# Reading the L-rhamnose mutarotase surface, one replacement at a time

The residue to notice first on this site is a glutamate in a loop of the target, sitting next to a small greasy patch and within reach of two of the nanobody's binding loops. The target is L-rhamnose mutarotase from an Acidimicrobiaceae bacterium (possibly one domain of it), and the binder is a nanobody. Every structure and every outcome below is the output of a structure-predicting model, and no experiment has tested any of it.

Target: MDYGCLTFRLRAGREEEYKRRHTEVWAELEEALRNEGFKKDAVFIAGRQVVVYLEHPDDVRRGLERIAEMDVSKRWSEYFSDLMLEEPVEAELVWRLT

Starting nanobody: QVQLQESGGGLVQPGGSLRLSCAASGFTSYDYRNGWFRQAPGKEREFVAASNLLYGSTNYADSVKGRFTISTDNAKNTVYLQMNSLNSGDTAVYYCAAGSYLLFRSTAPSDFKYWGQGTQVTVSS

Predicted starting complex, target first:
């Protein structure tokens, strides 16, 4: 199992809208994530800080690259781009309980 | 197929300026992260600059901050690198690169999927 974590900040005042848009995640996007083999995709928010946690049986980064080439992923990212202060960064895994 | 082609390289005196262009073709959407790398003789390819049009962000190597500016013209599918105050340390082959908008501000060449053939920049003292 490979683990991934992305983090970024939202523009001020956009926190509630960010949460609201995630109540209606597009079924096409969910299907694409499942078809790529992602086992977990969880989005957390603490104030303006967003954390996305991912699990993939093989390679999270390659899975994200394949997803990013799909039209639904590009449309989803554009849909959210107005809320984001910065592009995501990949967090380093430093410890896990096995 | 995504294809990238650089132009605008050449010979320039120290303190001079050049503008590099990178024409992109085969893109159906230009929301990739676009970057410039360079490789001097005997050295590894190193990051110079990147922009992510989707997020409106740019990042630069420390050695070029304040001297180089990356920009894009989406209508022409073209990425530019304006290079000012050039010095001999800027002599290199410059490569245009493109990768996923999910590159997480990476500066590693292995994170960029598409590459041009390069354009030579020579700063002669």
């Amino acid at each position: 199992m490979d683990y991934g974590c992305l983090t970024f900040r939202l523009r001020a005042g956009r926190e509630e809208e960010y949460k609201r848009r995630h109540t209606e995640v597009w079924a096409e996007l969910e299907e694409a994530l499942r078809n790529e083999g992602f086992k977990k995709d969880a989005v957390f928010i603490a104030g303006r800080q967003v954390v996305v946690y991912l699990e993939h049986p093989d390679d999270v980064r390659r899975g994200l690259e394949r997803i990013a080439e799909m039209d639904v992923s590009k449309r989803w990212s554009e849909y959210f781009s107005d809320l984001m202060l910065e592009e995501p960064v990949e967090a380093e895994l430093v410890w896990r309980l096995t | 197929q995504v294809q990238l082609q650089e132009s605008g390289g050449g010979l320039v005196q120290p303190g001079g300026s050049l503008r590099l262009s990178c024409a992109a073709s085969g893109f159906t959407s230009y929301d990739y992260r676009n970057g410039w790398f360079r490789q001097a003789p005997g050295k590894e390819r190193e990051f110079v600059a990147a922009s992510n049009l989707l997020y409106g962000s740019t990042n630069y190597a420390d050695s070029v901050k304040g001297r180089f500016t990356i920009s894009t013209d989406n209508a022409k599918n073209t990425v530019y690198l304006q290079m000012n105050s050039l010095n001999s340390g800027d002599t290199a082959v410059y490569y245009c690169a493109a990768g996923s908008y999910l590159l997480f501000r990476s500066t590693a060449p292995s994170d960029f999927k598409y590459w041009g053939q390069g354009t030579q920049v020579t700063v002669s003292s």

Numbering simply counts along each chain, so it is not a standard antibody scheme. The glutamate is target Glu87. In the starting model, the binder's Arg33 forms a salt bridge with it, and the binder's Asn52 and Ser57 hydrogen-bond to it. Nearby, binder Phe104 covers target Leu6, Leu64, Pro88 and Val89. The rest of the site is mostly helical, with target residues such as Arg61, Glu69, Ser73 and Lys74 facing the binder.

## Y32F

The first design makes a single replacement in CDR1, Y32F, and it scores below the starting nanobody, which stays the best design so far. Binder Tyr32 hydrogen-bonds to target Glu69 and rests against it. Phenylalanine keeps the ring but has no hydroxyl, so losing that bond probably contributes to the drop. The model is unsure where the variant sits, so its new contacts can't be read.

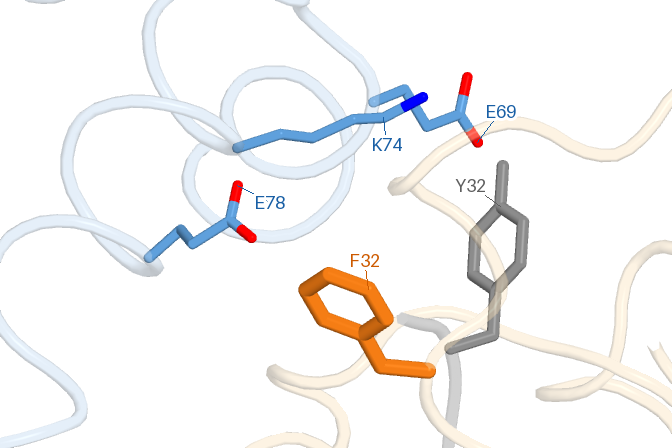
Y32F in close-up, with the old side chain in gray, the new one in orange, and target Glu69, Lys74 and Glu78 in blue. The close-ups each come from a single predicted structure, whose polar contacts are dashed; the discussion ignores those that don't recur across predictions.

## Y101D/D111N

Two CDR3 replacements come together here, Y101D and D111N, and the design scores below the best so far. Binder Tyr101 lies against target Ala68, Lys74 and Ser77, and hydrogen-bonds to Ser73 and Ser77. Binder Asp111 forms a salt bridge with target Arg61. Asparagine carries no charge, so it can't keep that salt bridge, and aspartate is much smaller than tyrosine. Either change could be costly. With the pose uncertain, the two can't be separated.

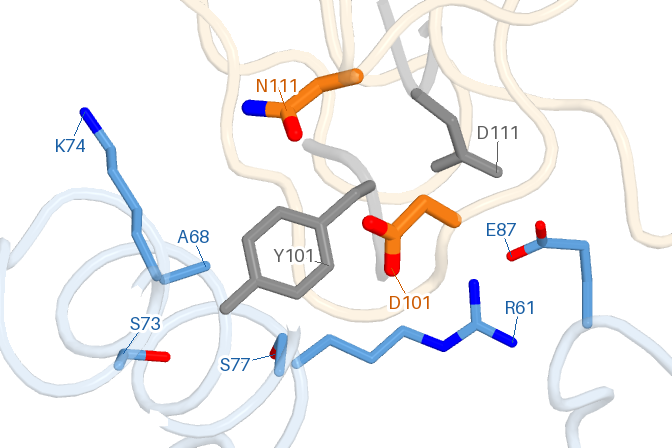
Y101D and D111N in close-up, with target Arg61, Ser73, Lys74 and Ser77 among the residues drawn.

## S57G/F104I

This design pairs S57G in CDR2 with F104I in CDR3. It too falls below the best design so far, which is still the starting one. Binder Ser57 hydrogen-bonds to target Glu87, while Phe104 covers Leu6, Leu64, Pro88 and Val89. Glycine has no hydroxyl to offer Glu87, and isoleucine is greasy but lacks the flat ring. Both losses are plausible causes, and nothing here says which weighs more.

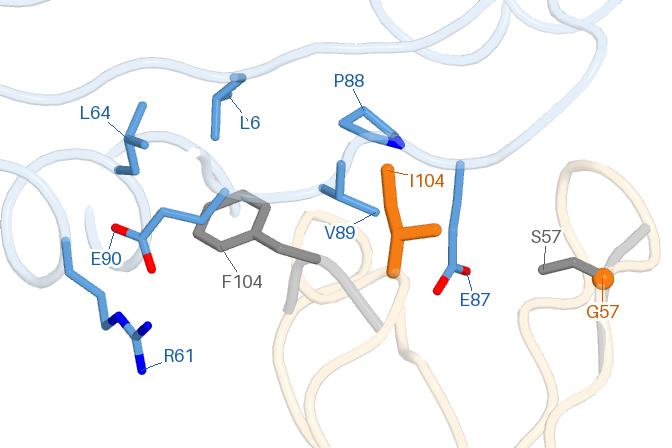
S57G and F104I laid onto the earlier design's pose, near target Leu6, Leu64, Glu87, Pro88 and Val89.

## S57E

Now position 57 changes alone, to glutamate, and the result again scores below the best design so far. The serine being replaced is a small, neutral hydrogen-bonding partner for target Glu87. A glutamate there would bring a second negative charge up to the first, with target Glu86 close by as well. Repulsion is the likely reason, although the model offers no trustworthy pose to confirm it.

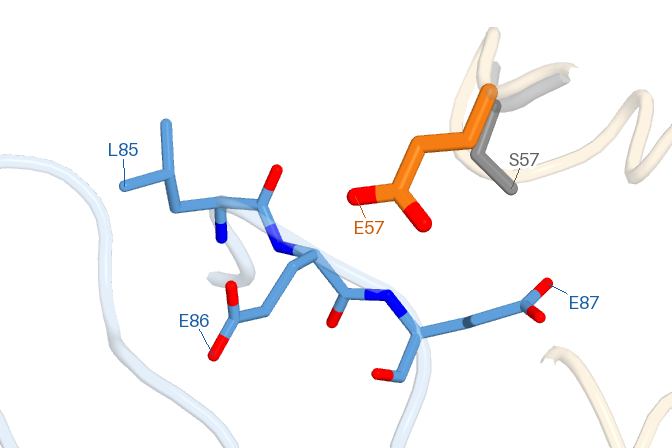
S57E laid onto the earlier design's pose, with target Leu85, Glu86 and Glu87.

## S29D/L54V/Y55R

Three replacements, S29D in CDR1 with L54V and Y55R in CDR2, give a design that scores below the best so far. Binder Ser29 has no lasting contact with the target. Leu54 rests against target Ser77 and Glu78, and Tyr55 against Met84, Glu87 and Pro88. Arginine might look attractive beside Glu87, but it gives up tyrosine's aromatic ring, which may matter more next to Met84 and Pro88. The three effects remain tangled.

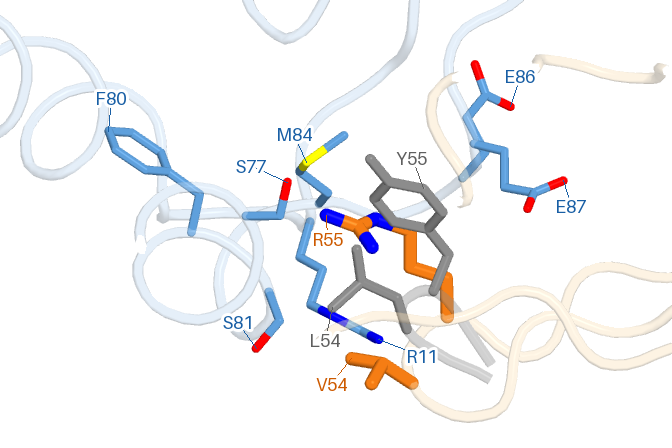
L54V and Y55R in close-up, with target Ser77, Met84 and Glu87 among the residues drawn.

## L102V

One CDR3 replacement, L102V, scores far above the starting nanobody and becomes the best design so far, so Val102 is carried forward. Binder Leu102 sits on target Ala68, whereas Val102 makes only light contact with Arg61 and Glu65.

The whole pose shifts. Binder Tyr30 now meets target Lys74, Tyr32 hydrogen-bonds to Glu78, and Tyr55 reaches Ser81. In exchange, Tyr101 loses its contact with Ala68 and its hydrogen bonds to Ser73. The smaller side chain may allow the shift, but these contacts don't explain so large a predicted gain.

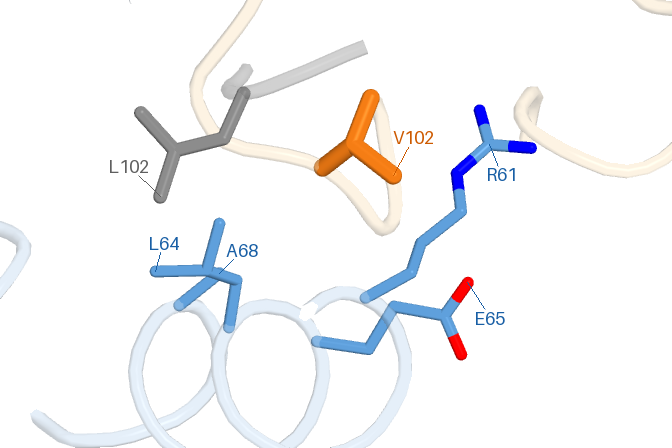
L102V in close-up, with target Arg61, Leu64, Glu65 and Ala68.

## L54P/Y101E/S106R

With L54P in CDR2 and Y101E and S106R in CDR3, the design scores far below the best so far. Binder Leu54 had been resting against target Ser77, Glu78 and Ser81. In the shifted pose, Tyr101 only grazes Glu65 and Ala68, and Ser106 lightly touches Arg61. Two of the newcomers risk setting like charges together, Glu101 near Glu65 and Arg106 near Arg61. That is a reasonable suspicion, but no replacement is isolated here.

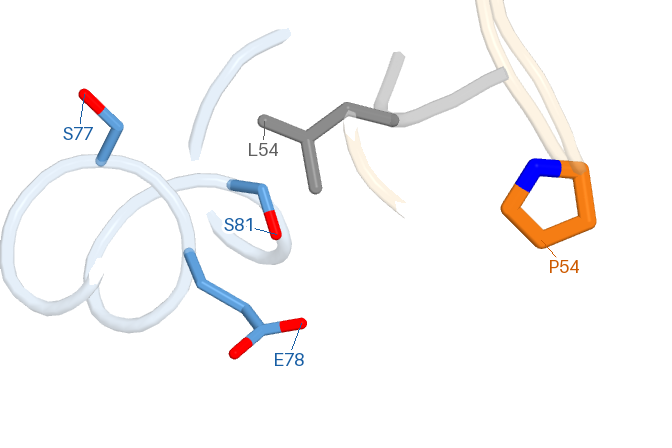
L54P laid onto the earlier design's pose, with target Ser77, Glu78 and Ser81.

## Y101R

Tested alone, Y101R lands far below the best design so far, which still carries Val102. In that pose, binder Tyr101 has only a light touch on target Glu65 and Ala68, so there is little contact to lose. A positive charge near Glu65 might even be expected to help. The contacts don't account for the size of the fall, and the variant has no reliable pose to examine.

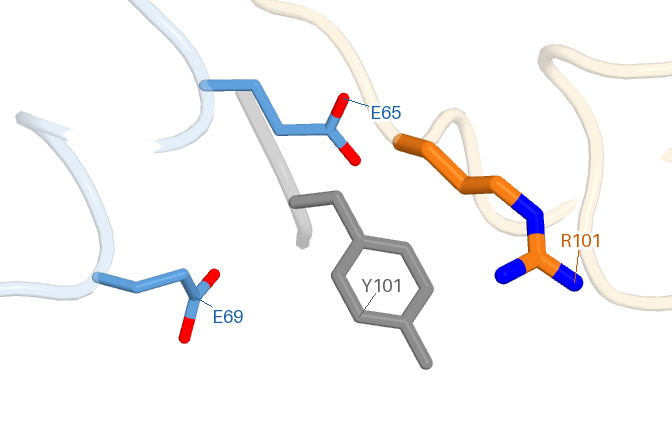
Y101R in close-up, with target Glu65 and Glu69.

## L54Y/Y55M

Neighboring CDR2 positions change together in L54Y/Y55M, and the design scores far below the best so far. Binder Leu54 lies along target Ser77, Glu78 and Ser81. Tyr55 covers Ser81, Met84, Glu86, Glu87 and Pro88. Methionine gives up the ring at a well-used position, while tyrosine brings extra bulk to one where leucine already fits. Either could be at fault.

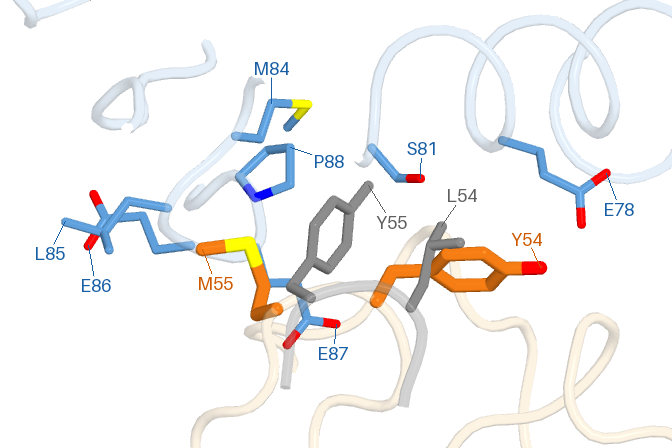
L54Y and Y55M laid onto the earlier design's pose, with target Glu78, Ser81, Met84, Glu87 and Pro88 among the residues drawn.

## Y30F/Y101L/R105T

This design combines Y30F in CDR1 with Y101L and R105T in CDR3, and its score is far below that of the best design so far. Binder Tyr30 rests against target Lys74, and Tyr101 makes only slight contact with Glu65 and Ala68. Arg105 lies against Glu87 and Val89, and its backbone hydrogen-bonds to the backbone of Pro88. Threonine is short and uncharged, so losing arginine's attraction to Glu87 may be part of the cost, though the trio can't be untangled.

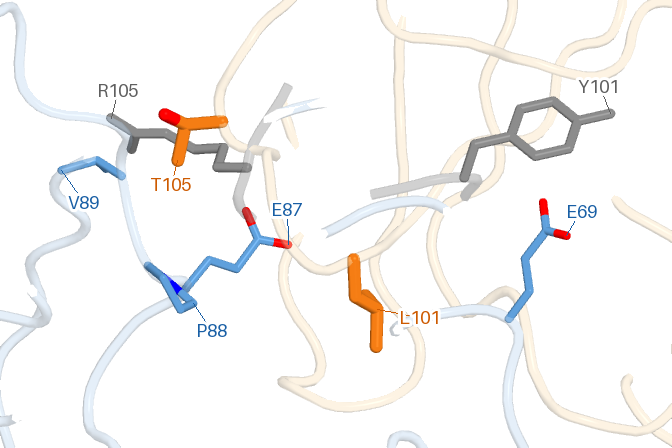
Y101L and R105T in close-up, with target Glu69, Glu87, Pro88 and Val89.

## T28D/D31Y/V102L

T28D and D31Y in CDR1 join V102L in CDR3, which restores the starting leucine. The design scores above the best so far and replaces it, so all three are carried forward. Binder position 28 has no lasting contact before or after. Asp31 had none either, but Tyr31 rests against target Lys74 and Glu78 and hydrogen-bonds to Glu78. Leu102 settles on Leu64 and Ala68.

The pose shifts again. Tyr32 exchanges its bond to Glu78 for one to Glu69, and Ser57 regains Glu87, while Tyr30 loses Lys74 and Leu54 loses Ser81. Tyrosine probably suits Glu78 better than a negatively charged aspartate would, but the gain belongs to the set.

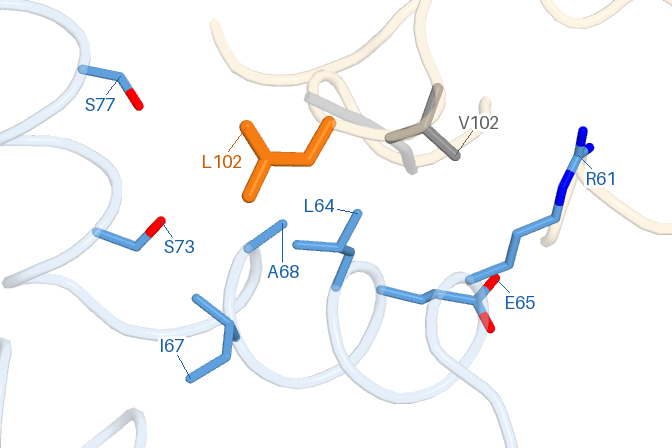
V102L in close-up, with target Arg61, Leu64, Glu65 and Ala68 among the residues drawn.

## Y32G

A lone Y32G replacement scores far below the best design so far. Binder Tyr32 is again hydrogen-bonded to target Glu69, and glycine has no side chain with which to reach it. Together with the earlier Y32F, this suggests that the hydroxyl is worth keeping here. The pose of the glycine variant is itself uncertain.

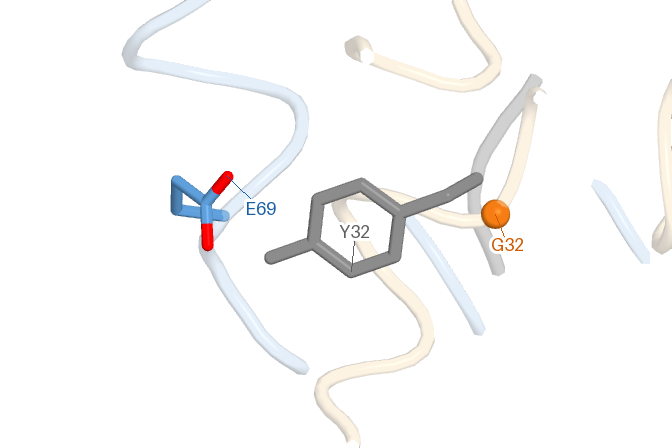
Y32G laid onto the earlier design's pose, with target Glu69.

## F104L

F104L, also on its own, scores far below the best design so far. Binder Phe104 now covers target Leu6, Glu87 and Pro88. Leucine is just as water-shy but has no aromatic ring, so greasiness alone appears not to be enough. The drop seen earlier with F104I fits that reading, although S57G came with it.

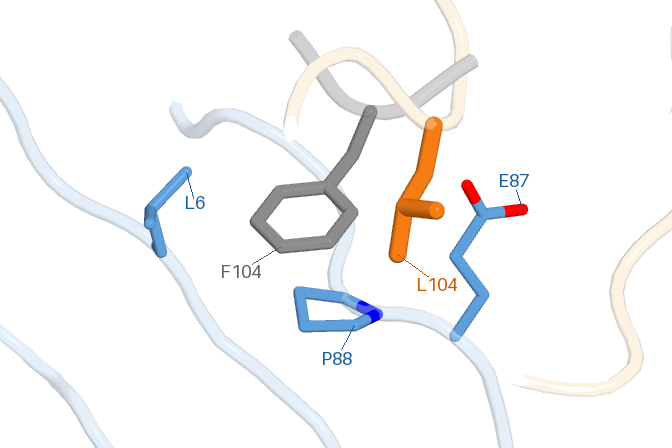
F104L laid onto the earlier design's pose, with target Leu6, Glu87 and Pro88.

## R33Y/L103A

R33Y in CDR1 and L103A in CDR3 together score far below the best design so far. Binder Arg33, which began in a salt bridge with target Glu87, now only skims it. Leu103 rests against Arg61 and Glu65. Alanine is probably too short to fill leucine's place, but the loss of arginine's positive charge near Glu87 could matter too.

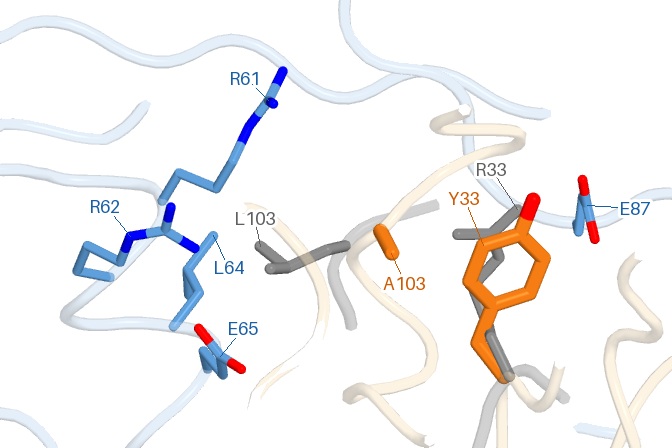
R33Y and L103A in close-up, with target Arg61, Glu65 and Glu87 among the residues drawn.

## Y32F/S57T/L103A

These three replacements, one in each binding loop, score far below the best design so far. Here the new contacts are visible. Phe32 loses the hydrogen bond to target Glu69 and only skims Lys74, and Ala103 keeps no lasting contact. Thr57 still hydrogen-bonds to Glu87 and also touches Glu86.

Elsewhere, binder Leu54 regains Ser81, but Asn52 loses a contact with Glu87, Ser100 loses Glu65, and Tyr101 loses a hydrogen bond to the backbone of Lys74. Threonine keeps serine's hydroxyl, so the other two replacements look the likelier culprits.

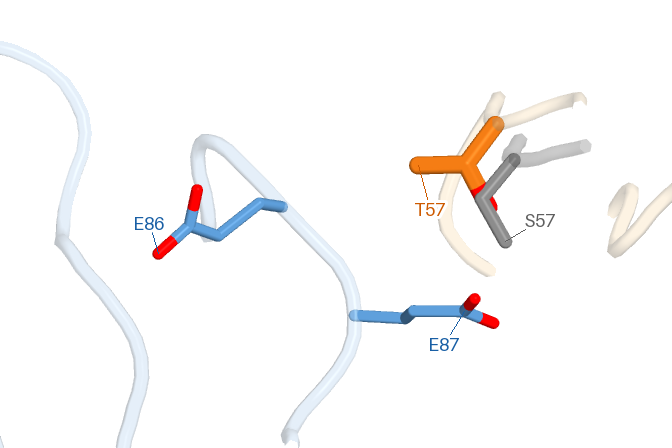
S57T in close-up, with target Glu86 and Glu87.

## Y32R/L54H/D111Y

Y32R, L54H and D111Y, again spread over the three loops, leave the design far below the best so far. Arg32 finds no lasting partner, despite carrying the opposite charge to target Glu69. His54 keeps leucine's contacts with Ser77 and Glu78. Tyr111 rests against Arg61 and hydrogen-bonds to Glu90, but the salt bridge from Asp111 to Arg61 and Arg62 is gone.

Binder Tyr31 also loses Glu78, and Asn52 its hydrogen bond to Glu87. Removing a negative charge that faces two arginines is a likely part of the cost, though not a proven one.

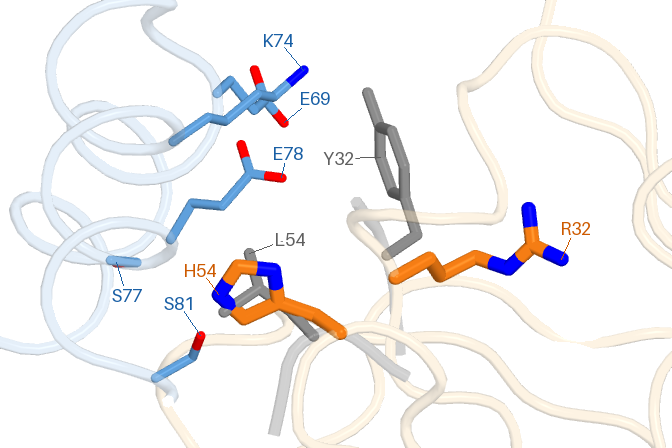
Y32R and L54H in close-up, with target Glu69, Lys74, Ser77, Glu78 and Ser81.

## Y101V

Changed alone, Y101V scores far below the best design so far. In the current pose, binder Tyr101 is busy again. It lies against target Ala68, Lys74 and Ser77, and hydrogen-bonds to Ser73 and to the backbone of Ser73 and Lys74. Val101 holds none of this, probably because it is short and has no polar group.

Tyr32 gains a contact with Glu69, but contacts from Ser57 to Glu87, Ser100 to Glu65 and Phe104 to Leu6 disappear.

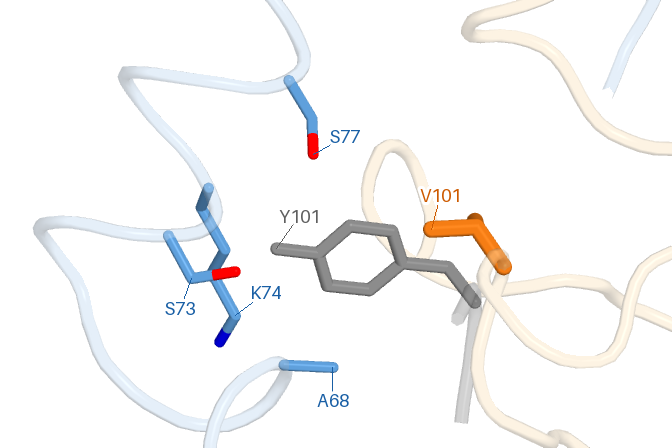
Y101V in close-up, with target Ala68, Ser73, Lys74 and Ser77.

## L53M/Y101R

L53M in CDR2 is paired with Y101R in CDR3, and the design scores above the best so far. It takes over that place with both replacements kept. Binder position 53 has no lasting contact as leucine or as methionine. Arg101 hydrogen-bonds to the side chains of target Ser73 and Ser77 and to the backbone of Ala68 and Ser73, while lying against Ala68 and Lys74. Tyr32 also gains a contact with Glu69.

Arginine is long and rich in hydrogen-bonding groups, which probably suits this stretch. The same replacement failed in the earlier pose, so the surroundings seem to matter, and the share due to L53M is unknown.

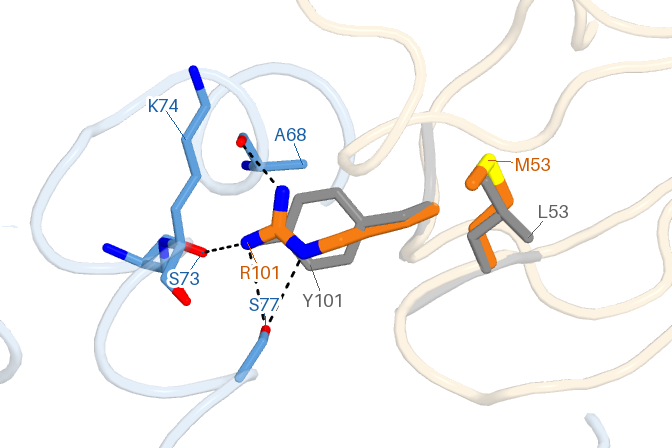
L53M and Y101R in close-up, with target Ala68, Ser73, Lys74 and Ser77.

## The final design

The last design is the best overall, and it scores far above the starting nanobody. It differs from the start by T28D, D31Y, L53M and Y101R, with position 102 back to leucine. Its predicted interface is a confident one.

Final nanobody: QVQLQESGGGLVQPGGSLRLSCAASGFDSYYYRNGWFRQAPGKEREFVAASNMLYGSTNYADSVKGRFTISTDNAKNTVYLQMNSLNSGDTAVYYCAAGSRLLFRSTAPSDFKYWGQGTQVTVSS

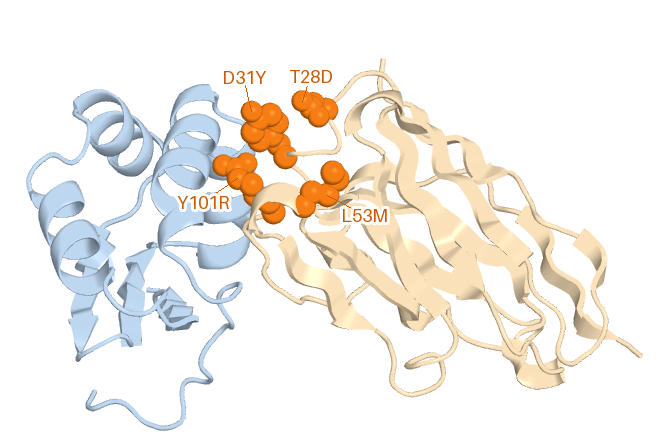
The whole final complex, with the target in pale blue, the binder in pale orange, and the side chains that differ from the start as orange spheres.

## What this target wants from a binder

Around target Glu87, the predictions favor small, neutral, polar side chains, here binder Asn52 and Ser57. Glutamate at 57 scores lower by itself. Beside it, position 104 calls for an aromatic ring over Leu6 and Pro88, since leucine alone falls far short.

On the helices, position 32 favors tyrosine, whose hydroxyl meets Glu69; phenylalanine and glycine each fail alone. Position 101 needs reach and hydrogen-bonding groups for Ser73 and Ser77. Valine fails there by itself, and arginine does well only in the later pose, alongside L53M. Tyrosine at 31 looks helpful next to Lys74 and Glu78, though it arrived in company.

Other lessons are softer, because they rest on combined replacements. An acidic residue at 111 appears to suit Arg61 and Arg62, leucine seems the safe choice at 54 and 103, and tyrosine at 55. Position 102 depends on the pose: valine helped once, yet the final design has leucine.

What the predictions advise against is extra negative charge facing Glu87, trimming the side chains at 32, 101 or 104, and assuming that a replacement that fails in one pose will fail in every other.